The target is a type II toxin-antitoxin system VapC family toxin from Terriglobia.

Target sequence: MLSGYLLDTHVVLTSVHQSVKLPSAIRAAIERGPNVISVISYWEVMIKSMKGKLDVGDPRIWWPETLLSLSATPLPILPSQVERLHNLPRIHADPFDRLLIAQAIAEKLTLLTWDSEILKYAPDRFSVVH

Starting nanobody, numbered sequentially along the chain: QVQLVESGGGLVQAGDSLTLSCAASGRTSSIYSMGWFRQHPGKEREFVASIRWSGDATYYADSVKGRFTISRDDVKNMVYLQMNSLKPEDTAVYYCAAGGGRGYVDEPETYNYWGQGTQVTVSS

This is the structural model for those sequences.
């Protein structure tokens, strides 16, 4: 059982590339740890980099460097996490966000995010810091 | 340091074409991407187009897709913005930007270096 903070993709990117822009509560959580970064976020970064929307250099180098820089444990995608999507409200369409929320629920992790769409998923379903 | 100089702006009629140029000089080996932003009167800068220095990946704002093309010439250290089918709403100051930092290409914070801007005016 993991304990700690699951960082959404935007929090990961901001933490590594523009850390001065982190909200104070999220910065404090990352400093306390432990930190978890999902393979879902690596997948999102890979796709957006290939499309030209996101520049992280080579994502295959970026991923391990990011884990080290945030002292973070990678979180794989498991069927038990995917199953949680079945009961997740249809609040927005972003498949990466929805699967991250499902992972946070399944793994009992506190999600770090300031995405207003994610925050609509009701805090009583999972712990969130924003 | 990197210096960026835009050229090619001017006054054109709706439906016309125009090509903007951006000359990059200095320590250009540190640039990961280059882009164009524009600023309408009284508005904040908005993203137009970007090109990644390696791999030639391009990305465009929805409002210019199919009309604008970004390209580069590595020999001359130039980046171009070909603007076709110009509309009055394309009227803006156009800025060349270069990124030594990483992040989303449509965010101004990704770019460390900026040109002075060139005015494009499209009359109806």
């Amino acid at each position: 059982m993991l304990s700690g903070y699951l960082l959404d993709t935007h929090v990961v990117l901001t933490s590594v590339h523009q850390s001065v822009k982190l909200p104070s509560a999220i910065r404090a959580a990352i400093e306390r740890g432990p930190n978890v970064i999902s393979v879902i976020s690596y997948w999102e970064v890979m796709i957006k980099s290939m499309k030209g929307k996101l520049d992280v250099g080579d994502p295959r180098i970026w991923w391990p460097e990011t884990l080290l820089s945030l002292s973070a444990t990678p979180l794989p995608i498991l069927p038990s996490q995917v199953e949680r999507l079945h009961n997740l409200p249809r609040i927005h369409a972003d498949p990466f966000d929805r699967l991250l929320i499902a992972q946070a629920i399944a793994e009992k992790l506190t999600l770090l995010t300031w995405d207003s769409e994610i925050l609509k998923y009701a805090p009583d379903r999972f712990s969130v810091v924003h | 340091q990197v210096q960026l100089v835009e050229s090619g702006g001017g006054l054109v009629q709706a439906g016309d074409s125009l090509t903007l140029s951006c000359a990059a000089s200095g320590r250009t080996s540190s640039i990961y991407s280059m882009g164009w932003f524009r600023q309408h009167p009284g508005k904040e800068r908005e993203f137009v187009a970007s090109i990644r220095w390696s791999g030639d990946a391009t990305y465009y704002a929805d409002s210019v897709k199919g009309r604008f093309t970004i390209s580069r010439d590595d020999v001359k250290n130039m980046v171009y913005l070909q603007m076709n089918s110009l509309k009055p709403e394309d009227t803006a100051v156009y800025y060349c930007a270069a990124g030594g930092g990483r992040g989303y290409v449509d965010e101004p914070e990704t770019y460390n270096y900026w040109g002075q801007g060139t005015q494009v005016t499209v009359s109806s």

Every structure here is computed, so each effect on binding is a prediction rather than a measurement.

## Candidate 1

What happens when the starting nanobody receives Y32G in CDR1 and V105T in CDR3?

Result: The predicted effect is positive, and this candidate becomes the baseline. Binder Val105 already rests against target Lys53 and pairs with its backbone. Threonine has a similar shape but carries a hydroxyl, which suits an exposed loop backbone. It keeps those contacts, adds hydrogen bonds to the main chain of target Gly52 and Lys53, and meets Leu54.

Binder position 32 only grazes target Asp55, before and after. Elsewhere, binder Ser33 gains a hydrogen bond to that aspartate, and binder Tyr104 stops packing against target Lys48.

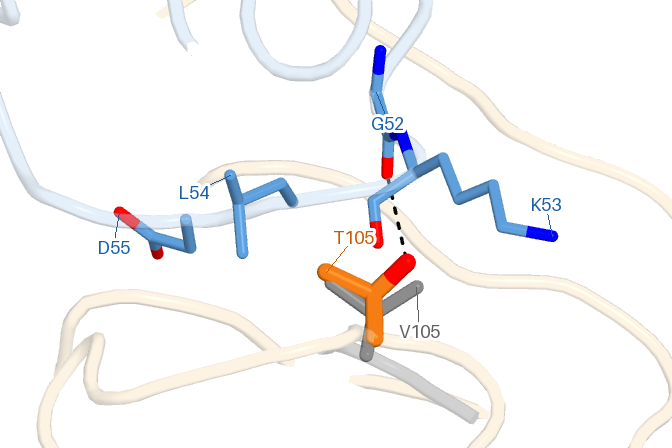
V105T beside target Gly52, Lys53, Leu54 and Asp55, with the old side chain gray, the new one orange and target residues blue. Dashes in these pictures mark polar contacts in a single prediction; only those that persist from model to model count as bonds in the text.

## Candidate 2

What does G101S do in the binder's CDR3?

Result: This change has a positive predicted effect and joins the baseline. Gly101 hardly reaches target Asp55, whereas serine hydrogen bonds to it and sits against both Asp55 and Val56. Binder Arg52 also gains a hydrogen bond to the backbone of target Leu54. A small hydrogen bond donor beside the target's carboxylate plausibly explains the gain.

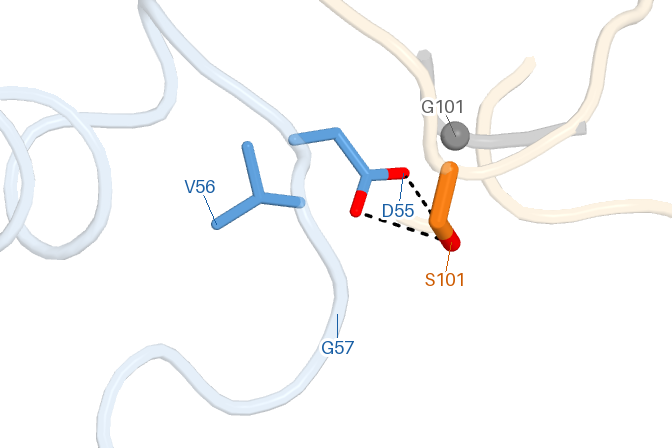
G101S near target Asp55, Val56 and Gly57.

## Candidate 3

How does CDR3 respond to S101Y, R102T, G103Y and Y104I together?

Result: The predicted effect is strongly negative. In the baseline, binder Ser101, Arg102 and Gly103 hydrogen bond to target Asp55, while binder Tyr104 lies against target Leu13, Lys53 and Leu54. The candidate has no reliable placement, so its contacts are unknown. Aromatic rings in place of small residues may crowd the paired backbones.

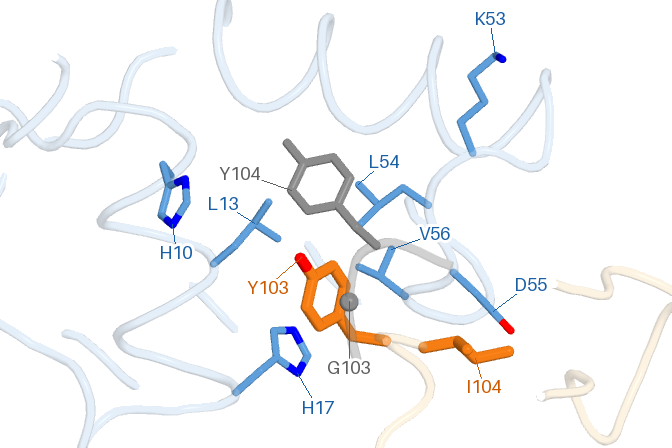
G103Y and Y104I among target residues including Leu13, Lys53, Leu54 and Asp55.

## Candidate 4

What if G32Y restores the binder's original CDR1 tyrosine?

Result: The reversal is negative in its predicted effect. Either residue barely reaches target Asp55, so the cost seems indirect: binder Ser33 loses its hydrogen bond to Asp55, and binder Thr105 no longer packs against target Leu54. New contacts, from binder Arg102 to target Asp55 and from binder Asp106 to target Lys53, apparently do not compensate.

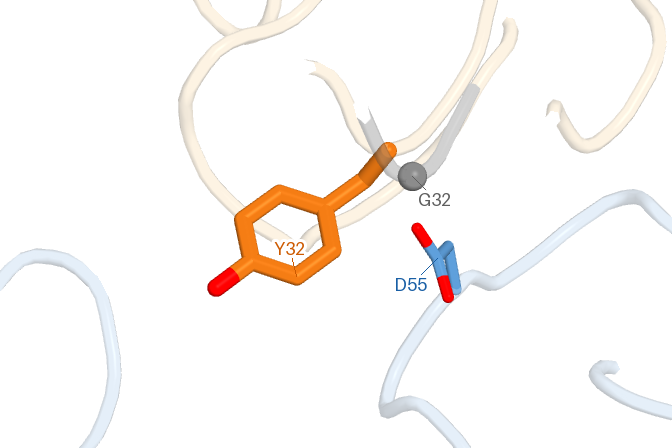
G32Y beside target Asp55.

## Candidate 5

What comes of pairing G32Y with A57L in CDR2?

Result: The pair has a negative predicted effect. Binder Ala57 only skirts target Ser49 and Gly52, and the longer leucine settles against Gly52. Binder Arg102 and Asp106 gain contacts too, but the losses at Ser33 and Thr105 seen with G32Y alone recur. The leucine's added reach appears insufficient to offset them.

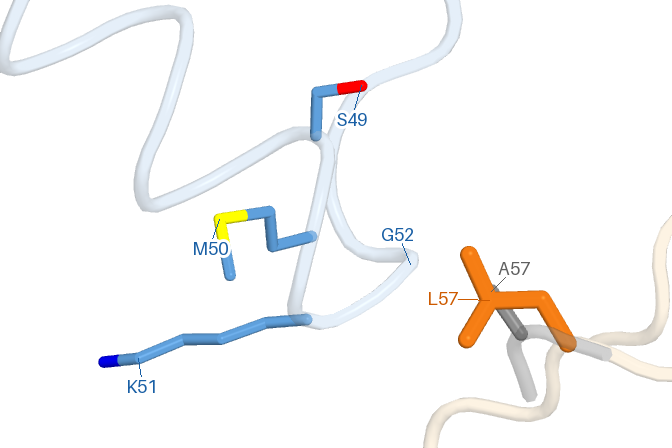
A57L near target Ser49, Met50, Lys51 and Gly52.

## Candidate 6

How does the binder fare with Y59D, S101H, R102T and T105Y?

Result: The effect is predicted to be strongly negative, and no dependable complex emerges. In the baseline, Tyr59 of CDR2 covers target Gly52 and Lys53, and binder Thr105 bonds to their backbone. Aspartate removes that aromatic cover, while tyrosine may be too large for threonine's place. The other changes alter the binder's partners for target Asp55 and His17, so no single cause can be assigned.

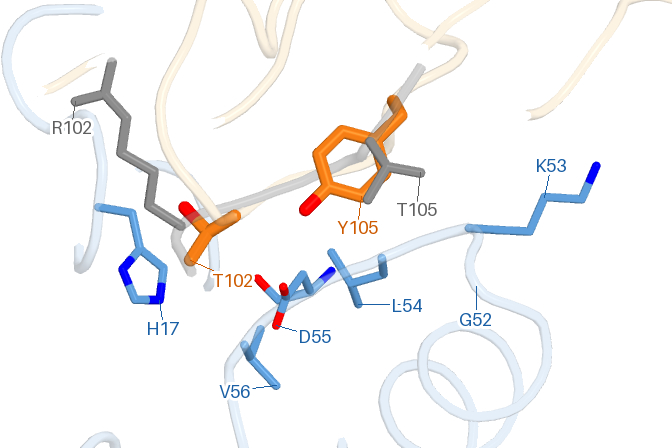
T105Y and R102T with target His17 and the stretch from Gly52 to Val56.

## Candidate 7

What follows from T58E and Y59E in CDR2, with S101N and G103M in CDR3?

Result: A strongly negative effect is predicted, with no trustworthy binding arrangement. Binder Thr58 lies at the fringe of target Lys51 and Gly52, but the other changed residues engage the target loop directly. Replacing the Tyr59 ring with a charge, or adding bulk where Gly103 meets target Asp55, could each be responsible.

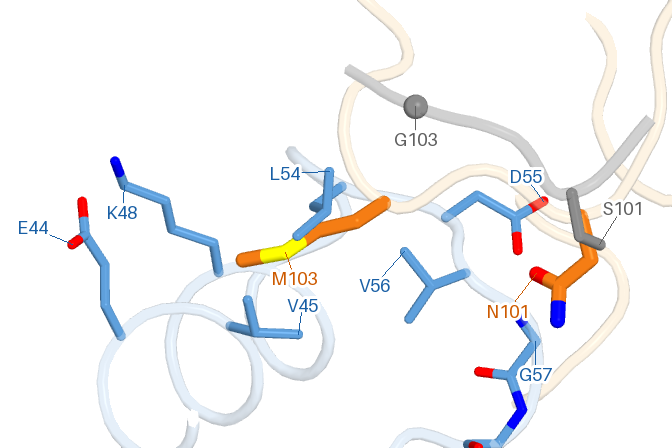
G103M and S101N overlaid on the baseline pose, near target residues including Lys48, Leu54 and Asp55.

## Candidate 8

What do Y59F, T105S, D106Y and T110L do together?

Result: Their predicted effect is strongly negative. Binder positions 59 and 105, both against target Lys53 in the baseline, lose a hydroxyl and a methyl group respectively. Binder Asp106 and Thr110, in marginal contact with target Lys53 and Gln18, become more hydrophobic. The candidate cannot be placed with confidence, and the old contacts do not reveal which change matters.

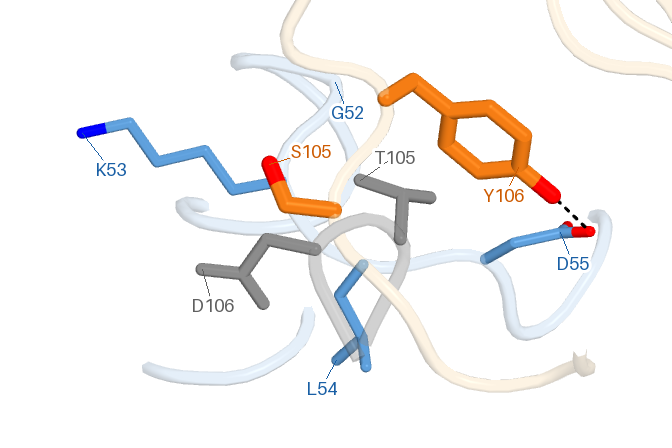
T105S and D106Y beside target Gly52, Lys53, Leu54 and Asp55.

## Candidate 9

What if tyrosines enter all three CDRs through G32Y, S33Y, A57Y and R102Y?

Result: The predicted effect is negative. Binder Tyr33 trades serine's hydrogen bond for packing against target Asp55, and binder Tyr57 reaches target Met50. Binder Tyr102 spreads over target His17, Asp55, Val56 and Gly57 but lacks arginine's backbone bond to Asp55.

Binder Asp106 gains a salt bridge to target Lys53, while binder Arg52 and Thr105 lose contacts with target Leu54. The lost hydrogen bonds may outweigh the broader aromatic contact.

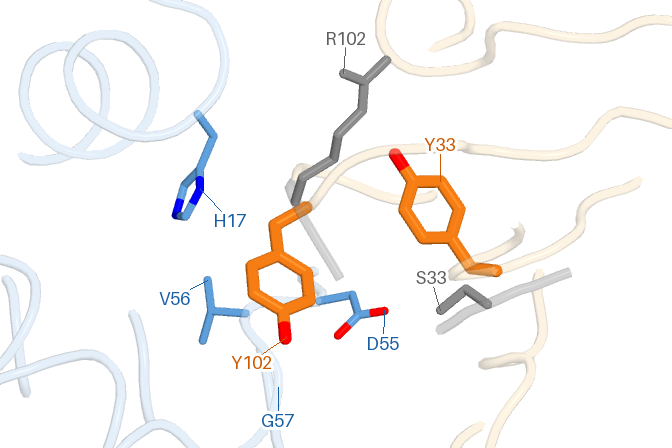
R102Y and S33Y with target His17, Asp55, Val56 and Gly57.

## Candidate 10

Where do A57W, R102Y, G103A and D106E lead?

Result: They lead to a strongly negative predicted effect, leaving the binding geometry unresolved. Binder Ala57 and Asp106 are peripheral in the baseline, whereas Arg102 and Gly103 pair with the backbone of target Asp55. Candidate 9 retains a defined complex with R102Y, so suspicion falls on the added methyl at position 103, though that change is not isolated.

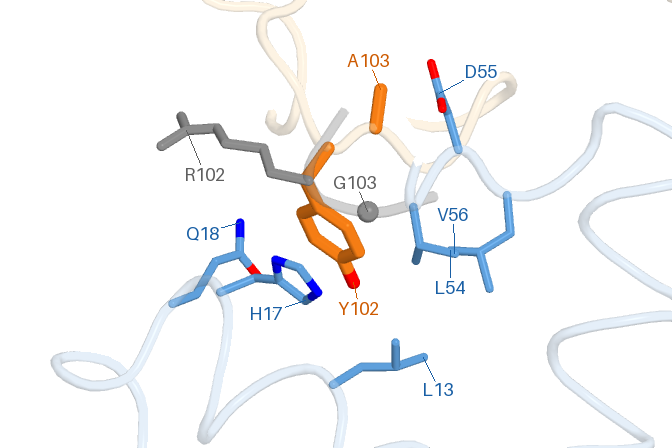
R102Y and G103A among target residues including His17, Leu54, Asp55 and Val56.

## Candidate 11

How does G32Y behave alongside T110D in CDR3?

Result: Together they have a strongly negative predicted effect and yield no credible pose. Binder Gly32 and Thr110 only brush target Asp55 and Gln18 respectively. G32Y alone costs less, which implicates the new aspartate in this setting, but such faint contacts do not explain the size of the drop.

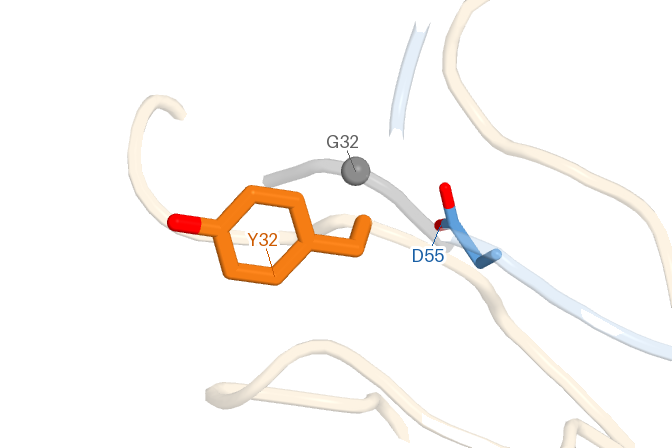
G32Y next to target Asp55.

## Candidate 12

What happens with neighboring leucines in CDR3, G103L and Y104L?

Result: The prediction is a strongly negative effect, with the binder's position uncertain. Leucine at 104 remains hydrophobic but lacks the broad ring that meets target Leu13, Lys53 and Leu54. At 103, it may hinder the close backbone approach that glycine makes to target Asp55.

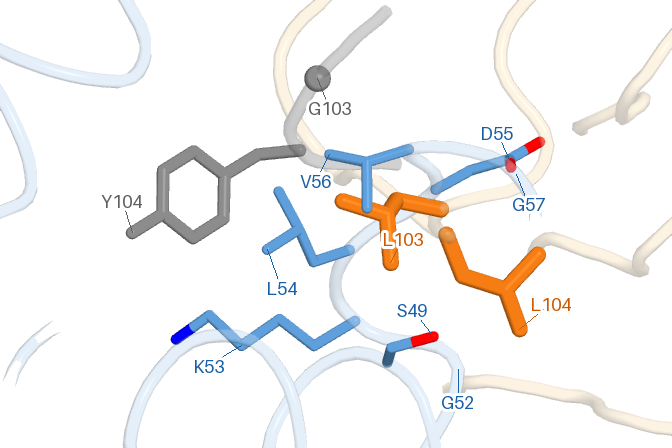
G103L and Y104L overlaid on the baseline pose, with target Ser49 and Gly52 through Gly57.

## Candidate 13

What is the effect of Y59R, G100N, S101T and G103L?

Result: It is predicted to be strongly negative, and the new contacts cannot be read reliably. Binder Arg59 would bring a positive charge near target Lys53, where tyrosine packs in the baseline. The CDR3 changes all enlarge small residues around target Asp55, from the barely engaged Gly100 to the hydrogen-bonded Ser101 and Gly103. Repulsion and crowding are both possible.

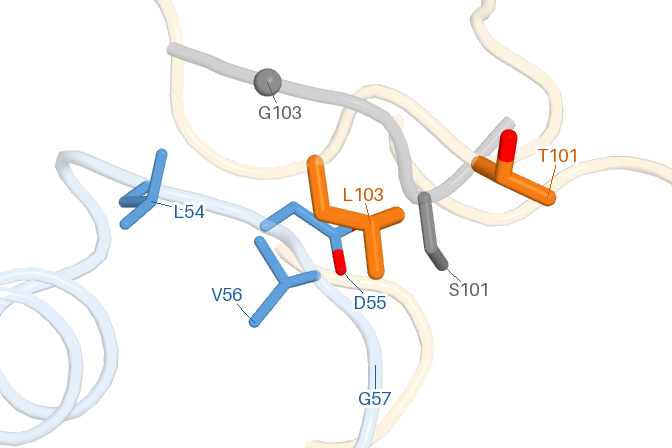
S101T and G103L overlaid on the baseline pose, beside target Leu54 through Gly57.

## Candidate 14

What does G103Q do by itself?

Result: Even alone, it has a strongly negative predicted effect and leaves no well-defined complex. Binder Gly103 hydrogen bonds to target Asp55 backbone to backbone. Glycine needs little room and allows unusual backbone angles, and either property could explain why every candidate that replaces it fares so poorly.

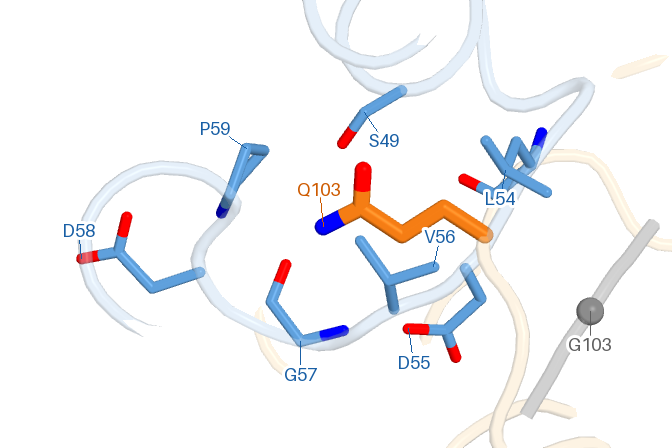
G103Q overlaid on the baseline pose, with target Ser49 and Leu54 through Pro59.

## Candidate 15

How does S33Y in CDR1 perform alone?

Result: Its predicted effect is negative. Tyrosine leans on target Asp55 but gives up serine's hydrogen bond, probably a poor exchange in this setting. Binder Thr105 also loses its packing with target Leu54, although binder Arg102 gains contact with Asp55 and binder Asp106 forms a salt bridge to target Lys53.

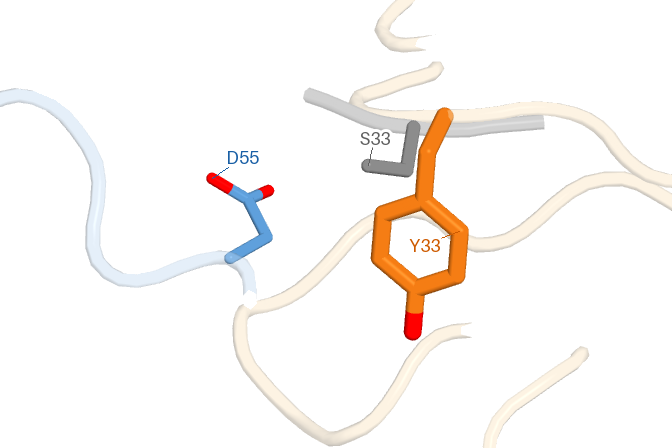
S33Y beside target Asp55.

## Candidate 16

What about combining A57L with T110D?

Result: The predicted effect is strongly negative, and no convincing placement is found. Binder Ala57 sits at the edge of target Ser49 and Gly52, and binder Thr110 at the edge of target Gln18. T110D is shared with candidate 11 and may contribute to both drops, but the contacts offer no mechanism.

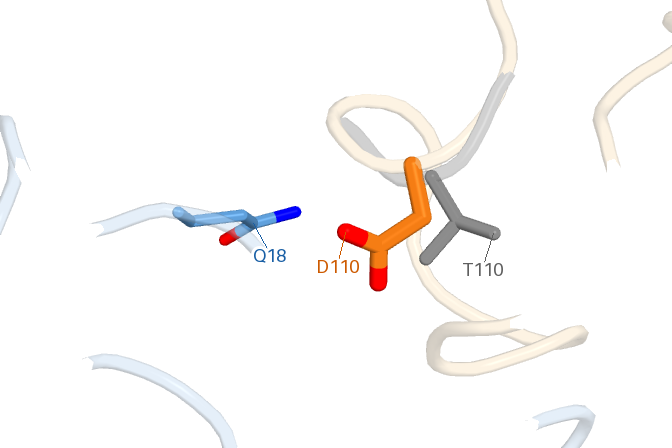
T110D overlaid on the baseline pose, near target Gln18.

## Candidate 17

What happens when G32Y, S33Y, A57L and T110D are combined?

Result: The predicted effect is positive, and all four changes enter the baseline. Binder Tyr33 packs against target Asp55 in place of serine's hydrogen bond, and binder Leu57 extends to target Lys51 and Gly52. Binder Tyr32 and Asp110 remain marginal contacts. Elsewhere, binder Arg52 and Arg102 close in on target Asp55, binder Ser101 gains a hydrogen bond to target Gln18, and binder Thr105 loses its packing with target Leu54.

Each of these changes appears earlier in an unfavorable candidate, so the benefit seems to depend on the combination. A snugger enclosure of Asp55 is one possible reason.

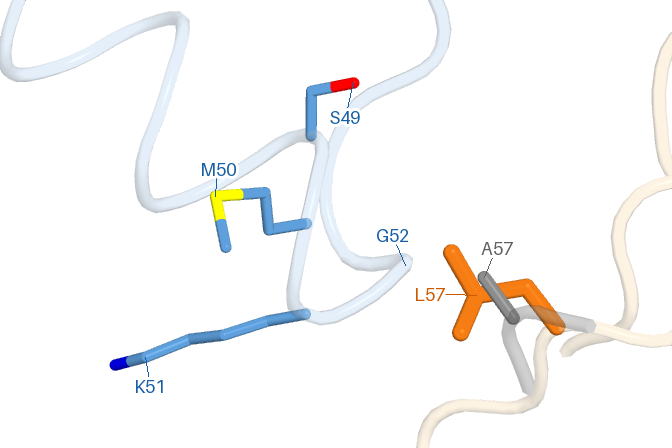
A57L with target Ser49, Met50, Lys51 and Gly52.

## The resulting design

Candidate 17 is the best overall, with a strongly positive predicted effect relative to the start. It carries S33Y, A57L, G101S, V105T and T110D, with position 32 back to its original tyrosine.

Final sequence: QVQLVESGGGLVQAGDSLTLSCAASGRTSSIYYMGWFRQHPGKEREFVASIRWSGDLTYYADSVKGRFTISRDDVKNMVYLQMNSLKPEDTAVYYCAAGGSRGYTDEPEDYNYWGQGTQVTVSS

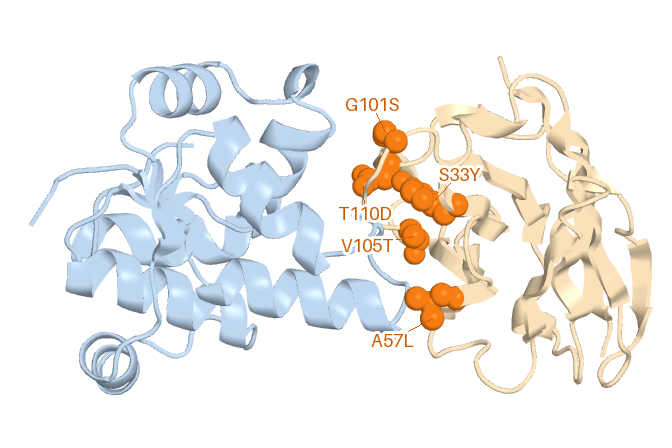
The whole final complex, with the target pale blue, the binder pale orange and side chains that differ from the start as orange spheres.

## What does this target want from a binder?

The predictions favor a CDR3 that pairs with the backbone of the target loop from Gly52 to Val56. That means glycine at binder position 103 against target Asp55, tyrosine at 104 over target Leu13, Lys53 and Leu54, and small hydroxyl-bearing residues nearby: threonine at 105 and serine at 101.

Around this core, they favor complementary charges and close packing. In the final model, binder Arg52 and Arg102 form salt bridges with target Asp55, and binder Asp106 forms one with target Lys53. Binder Tyr59 covers target Gly52 and Lys53.

The clearest thing to avoid is a side chain at binder position 103. Replacing binder Tyr59, Arg102, Tyr104 or Thr105 is also disfavored, though only as judged alongside other changes. Binder Tyr32, Tyr33, Leu57 and Asp110 are favored as a set, since every partial combination tried on the preceding baseline has a negative predicted effect.